Swapping side chains on a minibinder for RlpA

The target is the probable endolytic peptidoglycan transglycosylase RlpA from the Cyanobacteriota/Melainabacteria group.

Target sequence: MLKTIGTTFSAAFLCTTLAVVSAIASPTVKDFSGNADYYANCYHGKKTASGALHDKTKFMAAHRTLPFGTKVRITHRKTKKQCVVVINDRGPFTADRVIDVSYAAAQELGIVSGSKMVDCEVIAED

Starting binder: MTKRQEILAKMQRFADLLSRKVEDPNAKRYIADFQEGLDELKADPNPSAEDLREVWFMSHQMVGRGVLGERDPVRLLKLETMDEIDAL

The two are predicted to dock like this:
């Protein structure tokens, strides 16, 4: 049975259609992958690019371009350990890394030692 | 000069050289934070090897491993400084 696009929305449903289209047109989650690393302990309490202080005990991260406040789900490629970090800083300033995270996030991901390859998913706001 | 004084001098030279290469304001902020840590080490009459190592690790946010060319003076200085700290 061939389904055709024969369901045209009536004028009465245009507002509903626009709402559905707006929800569907929400910002696309942009994934990225690469090496992660973590902040040296001495950055704890230093001001980040957002103006917030770096807190090694919280799940915070640096990214080159993502807006501050963006939440990113990070998954260790091998172990599948995960955490969610909030972007509040700029960097890393090297091509070989895609994200730098707080020490607490690095511990949760298991990247303090060993493989640092991660897959990252920007979490869309509700 | 003592070994620790030589290490501190290399750390200072590293910061100075990198300052001249870097233009991004956020990268400059990392260098300024490193300089604060270095100044604290210089004011300490007896910094430990671990104190040196902890401040030195701030360099990971300033420039990544393997980004600079193999003969770049900043890369060579970073490798030398790391080796000397590890030998303490």
């Amino acid at each position: 049975m061939l389904k055709t696009i024969g369901t045209t929305f009536s004028a009465a449903f245009l507002c509903t259609t626009l709402a559905v289209v707006s929800a569907i047109a929400s910002p696309t989650v942009k994934d990225f992958s690469g090496n992660a690393d973590y902040y040296a302990n001495c950055y704890h309490g230093k001001k980040t690019a957002s103006g917030a202080l770096h807190d090694k005990t919280k799940f915070m991260a640096a990214h080159r371009t993502l807006p501050f406040g963006t939440k990113v789900r990070i998954t260790h490629r091998k172990t599948k350990k995960q955490c969610v970090v909030v972007i509040n800083d700029r960097g890393p300033f090297t091509a070989d890394r895609v994200i730098d995270v707080s020490y607490a996030a690095a511990q949760e991901l298991g990247i303090v030692s060993g493989s640092k390859m991660v897959d990252c998913e920007v979490i869309a706001e509700d | 000069m003592t070994k620790r004084q030589e290490i501190l001098a290399k750390m200072q030279r590293f910061a100075d050289l990198l300052s001249r290469k870097v233009e991004d304001p956020n990268a400059k902020r990392y260098i300024a934070d490193f300089q604060e840590g270095l100044d604290e080490l210089k004011a300490d009459p007896n910094p430990s090897a671990e104190d040196l190592r902890e401040v030195w690790f701030m360099s990971h946010q300033m420039v990544g491993r393997g980004v600079l060319g193999e003969r770049d003076p900043v890369r060579l200085l970073k490798l030398e400084t790391m080796d000397e700290i590890d030998a303490l």

All structures and binding effects here are computed predictions, with no experimental measurements behind them.

The first mutant, N26E+Q61H, ranks far worse than the starting binder, and the model cannot place it reliably. In the parent sequence, N26 on helix 2 rests against target R90 and F93, while Q61 on helix 3 hydrogen bonds to the backbone of target Y38 and A40. Either loss could be responsible.

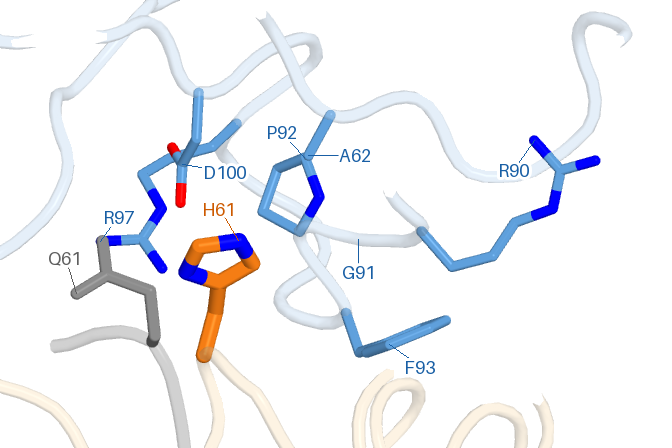
Q61H near target R90, F93, R97 and D100, with the old side chain gray, the new one orange and target residues blue. Each close-up shows one of several predicted models, with close polar atoms joined by dashes; a bond that most other predictions lack is treated as absent in the text.

Q61F alone is predicted to weaken binding greatly. Phenylalanine still touches target Y39 and Y43 and reaches D100, but it cannot make glutamine's hydrogen bonds. Aromatic contact seems a poor substitute for them, so Q61 stays.

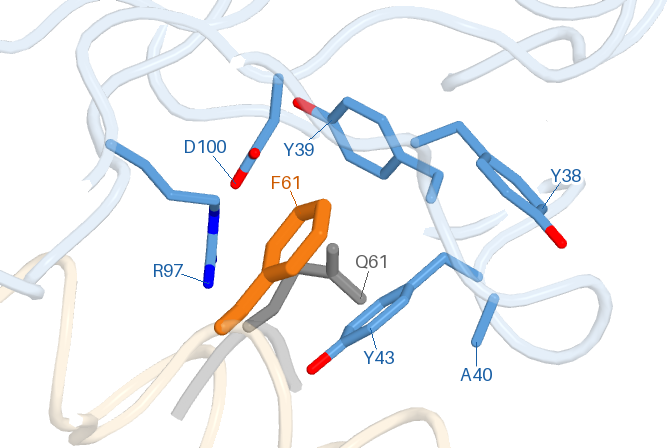
Q61F among target Y38, Y39, A40 and Y43.

D33A ranks better and becomes the parent sequence. Like aspartate, this helix 2 alanine lies against target Y43 and K46. Binder Y30 gains contact with target Y39, while binder R29 loses its hydrogen bond to the target's K47 backbone. The acid appears dispensable despite the nearby lysine, though these contacts don't clearly explain the gain.

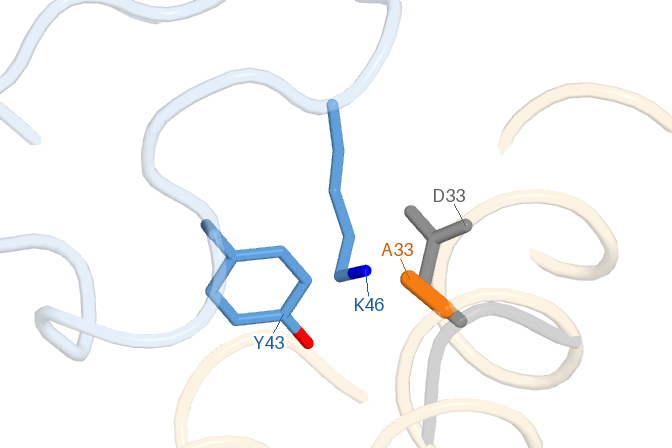
D33A beside target Y43 and K46.

Y30S+E36R is far less likely to bind, by the model, which finds no dependable pose. Both swaps are on helix 2. Serine gives up a ring that touches target Y39, Y43 and F93, and arginine replaces a salt bridge to target K46 with a like charge. Both are plausible costs.

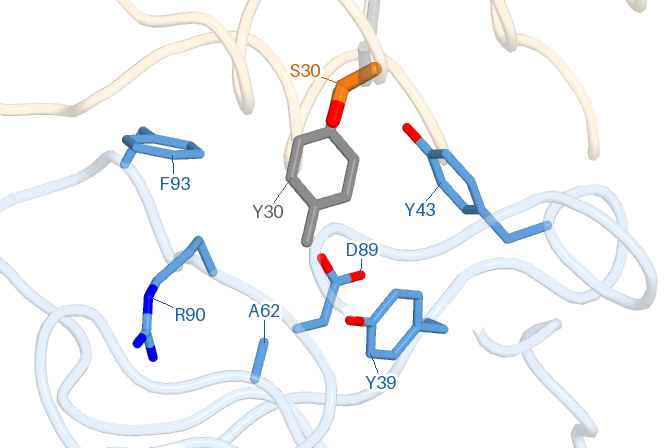
Y30S laid onto the parent's pose, near target Y39, Y43, D89 and F93.

F34Y leaves the ranking essentially unchanged and is not kept. Neither ring makes lasting contact with the target from this spot on helix 2, so the added hydroxyl has no evident partner there.

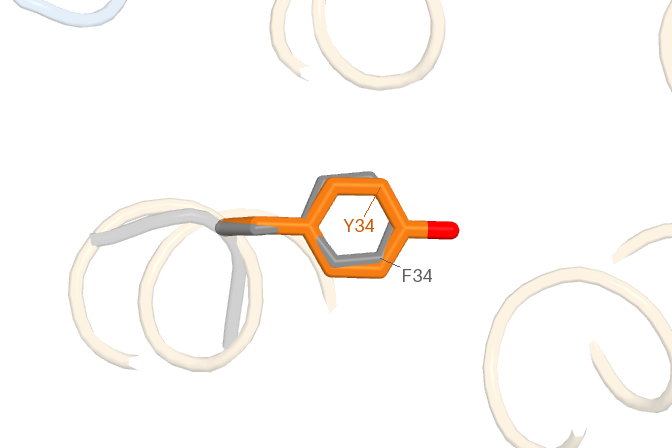
F34Y, with no target residue close enough to draw.

Y30M+F57S also ranks about level, and the parent sequence stands. Methionine stays against target Y43 and F93 but loses tyrosine's hydrogen bonds to Y39, D89 and the R90 backbone. On helix 3, serine only grazes target A40, where phenylalanine met both Y38 and A40. Unless the swaps offset each other, hydrophobic bulk at binder position 30 may matter more than hydrogen bonding.

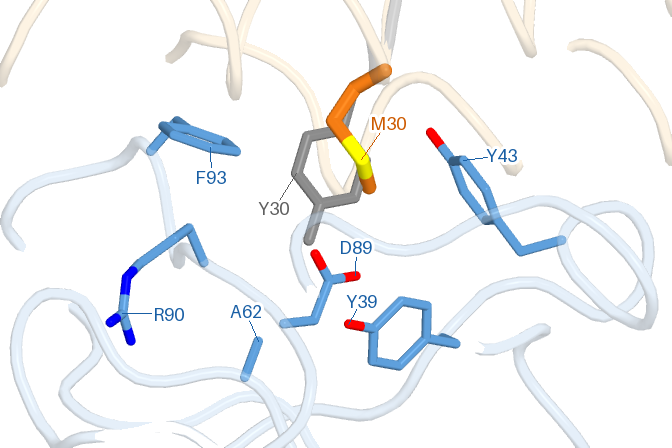
Y30M near target Y39, Y43, D89 and F93.

With D24G+G66L, predicted binding weakens sharply and the pose becomes uncertain. Both are loop positions with only glancing contacts, D24 to target F93 and G66 to target A95. Those contacts explain little, though adding or removing glycine can change the shapes a loop adopts.

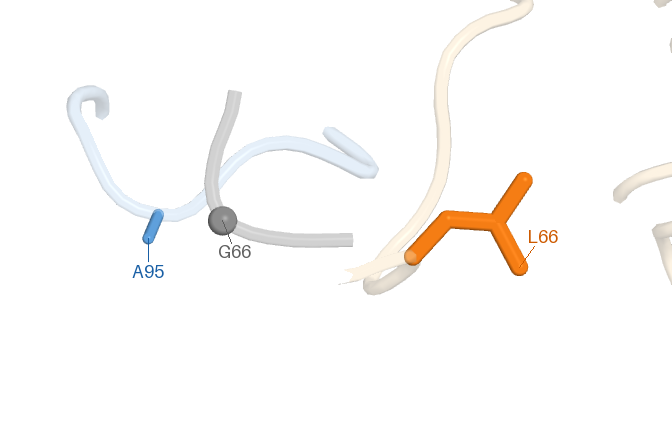
G66L laid onto the parent's pose, beside target A95.

Q61A+R65K ranks far worse. Alanine keeps only the contact with target Y43, losing glutamine's hydrogen bonds. In the loop after helix 3, lysine preserves arginine's backbone hydrogen bonds to target T94 and A95 and adds contact with D96. That makes Q61A the likelier cause.

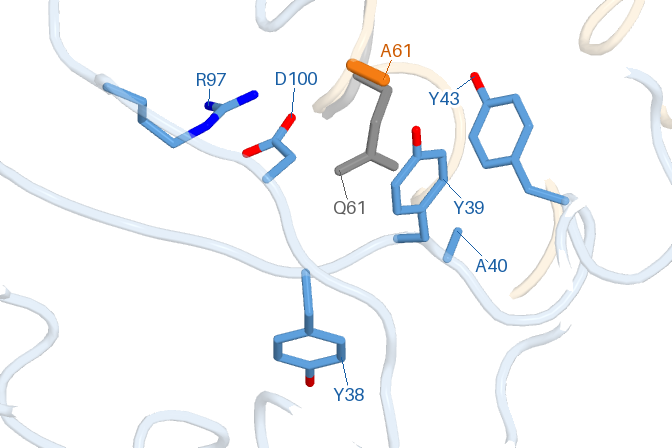
Q61A near target Y38, Y39, A40 and Y43.

G37P+F57H is predicted to strengthen binding, and both swaps join D33A in the parent sequence. On helix 2, proline brushes target C42 and K46, where glycine had no stable contact. Histidine takes over phenylalanine's place against target Y38 and A40. Binder R29 regains its bond to the target's K47 backbone, and binder Y30 gains a backbone hydrogen bond with target Y43. Helix 2 may be seated better, but neither swap can be credited alone.

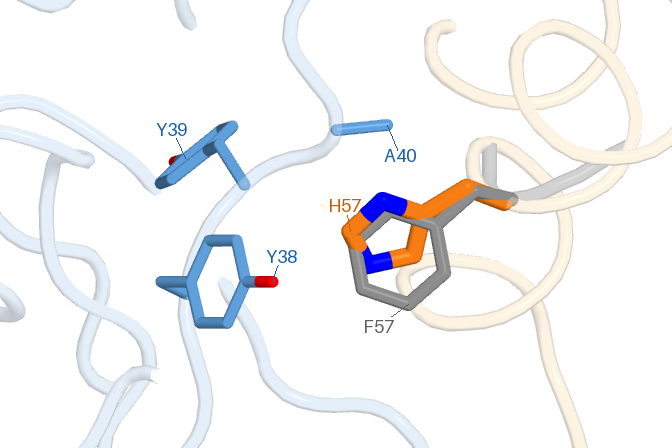
F57H beside target Y38, Y39 and A40.

By the model, Q61R+R65A is much less likely to bind. The new arginine forms salt bridges with target D89 and D100 and bonds to the R90 backbone, but abandons the Y38 and A40 backbone. Binder Y30 loses target Y39, and the alanine at 65 lacks the old bonds to target T94 and A95. The new salt bridges apparently cannot cover these losses.

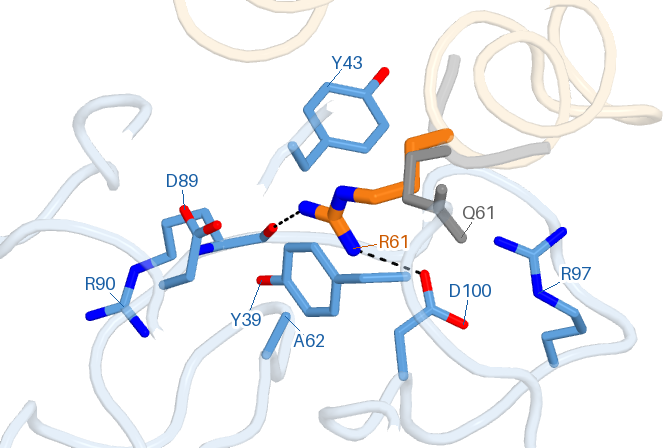
Q61R near target Y39, D89, R90 and D100.

A33S+M58Q ranks far worse, with no trustworthy pose. In the parent sequence, M58 on helix 3 nestles against target A40, C42 and Y43. A polar amide may suit that largely nonpolar patch badly, although the serine could also contribute.

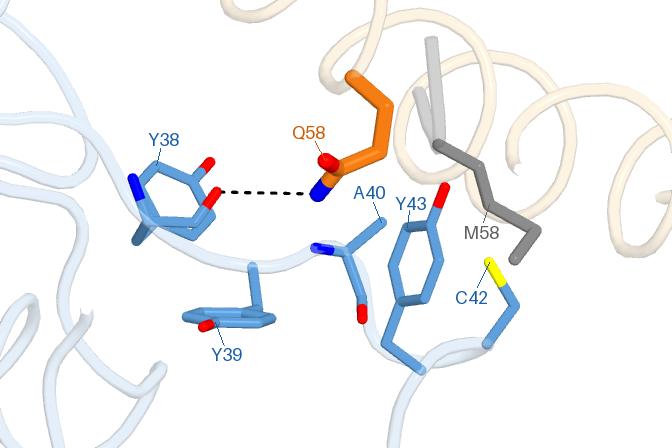
M58Q near target A40, C42 and Y43.

E54Q+M58E is likewise predicted to weaken binding severely, and its placement is unresolved. The first swap neutralizes a helix 3 residue touching target C42, and the second puts a charge in methionine's patch. This fits a preference for a hydrophobic residue at 58, without isolating it.

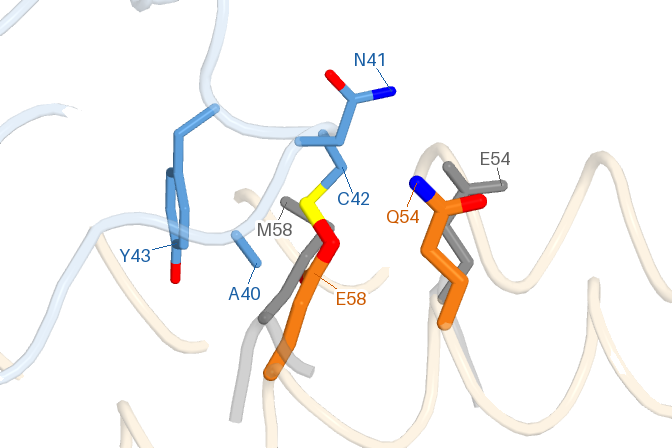
M58E and E54Q near target A40, N41, C42 and Y43.

For D24F+R29D, the ranking drops steeply and the model settles on no convincing pose. R29 on helix 2 had a salt bridge with target D89 and lay along target K47, T48 and A49. Aspartate is shorter and could repel D89, though the bulky new ring in the binder's loop may share the blame.

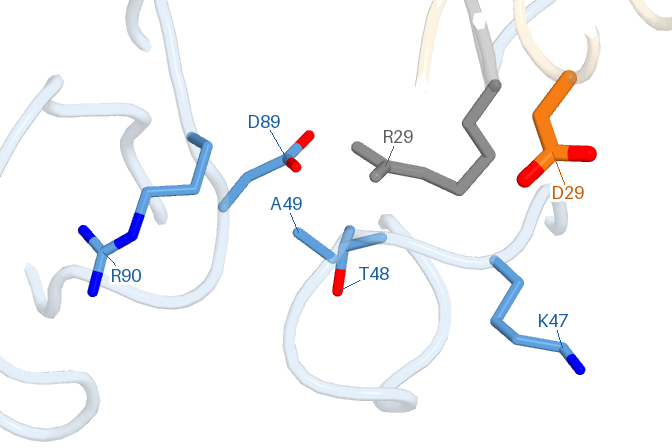
R29D near target K47, T48, A49 and D89.

A27G+E36L comes out far less likely to bind in the model, again without a reliable pose. Glycine removes the methyl group touching target F93 and may loosen helix 2, while leucine cannot form a salt bridge with target K46. Their effects cannot be separated.

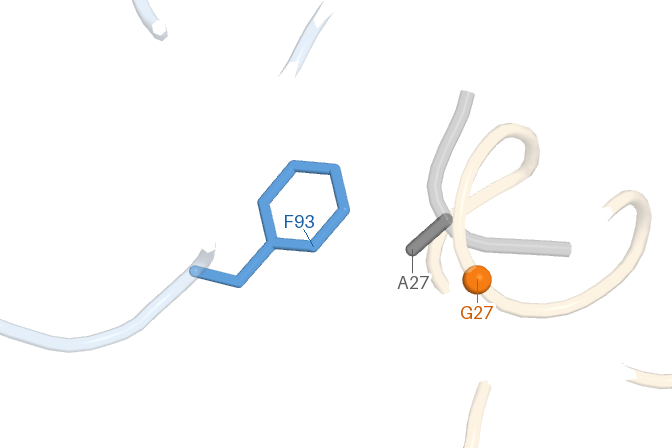
A27G beside target F93.

A33N+R75Y ranks better, and both swaps enter the parent sequence. Asparagine keeps the contacts with target Y43 and K46 and adds a hydrogen bond to the K47 backbone. Binder P37 now rests on target K46, while binder R29 loses its bonds to target K47 and D89, so that salt bridge looks optional. Position 75 on helix 4 has no persistent target contact either way. Asparagine offers the more visible explanation, but tyrosine could help indirectly.

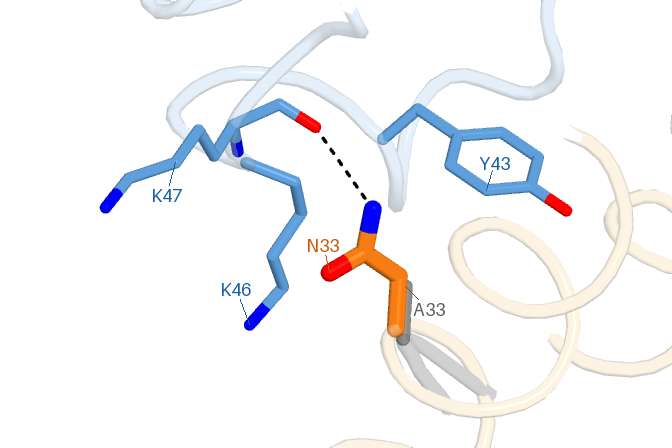
A33N beside target Y43, K46 and K47.

N33I+Q61R is predicted to weaken binding substantially and is dropped. Isoleucine still touches target Y43 and K46 but cannot bond to the K47 backbone. Arginine again trades glutamine's hydrogen bonds for salt bridges with target D89 and D100, and binder Y30 again loses target Y39. The repeated pattern suggests that arginine disturbs its neighbor.

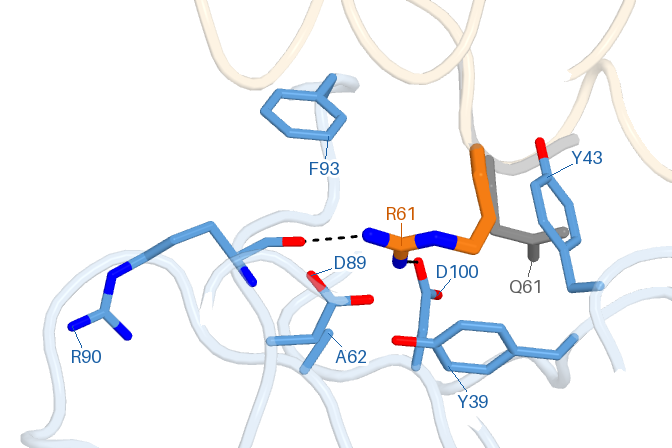
Q61R among target Y39, Y43, D89 and D100.

The best design overall carries D33N+G37P+F57H+R75Y relative to the start. It ranks far better than the starting binder, and its interface is predicted with confidence.

Final binder: MTKRQEILAKMQRFADLLSRKVEDPNAKRYIANFQEPLDELKADPNPSAEDLREVWHMSHQMVGRGVLGERDPVYLLKLETMDEIDAL

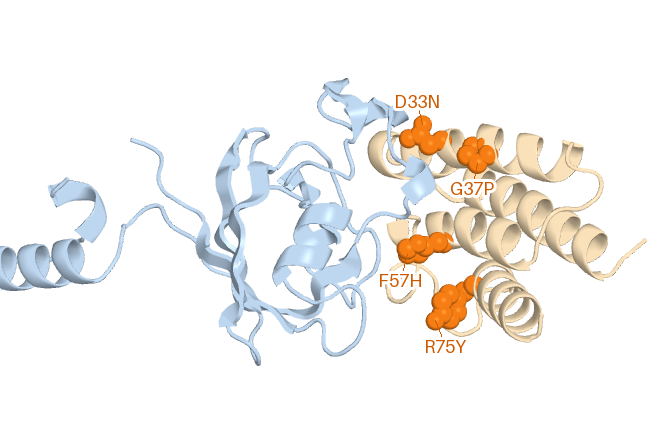
The final complex, with the target pale blue, the binder pale orange and side chains that differ from the start as orange spheres.

The predictions favor a binder that covers the target's Y38 to A49 stretch with helices 2 and 3, while helix 2 and the loop after helix 3 meet target F93 to A95. The clearest preference is glutamine at binder position 61, bonding to the backbone of target Y38 and A40. Every mutant replacing it ranks far worse, though only phenylalanine is tested alone.

At binder position 30, the model favors a large side chain against target Y43 and F93, either tyrosine or apparently methionine. At 33, alanine ranks above aspartate, and the best design uses asparagine to reach the target's K47 backbone. Evidence from paired swaps also supports methionine at 58, proline at 37 with histidine at 57, and glutamate at 36 facing target K46.

The same paired evidence argues against polar residues at binder position 58, an acid at 29, serine at 30, glycine at 27 and changes to the loop residues D24 and G66. Above all, the predictions discourage trading Q61's hydrogen bonds for extra bulk or new salt bridges.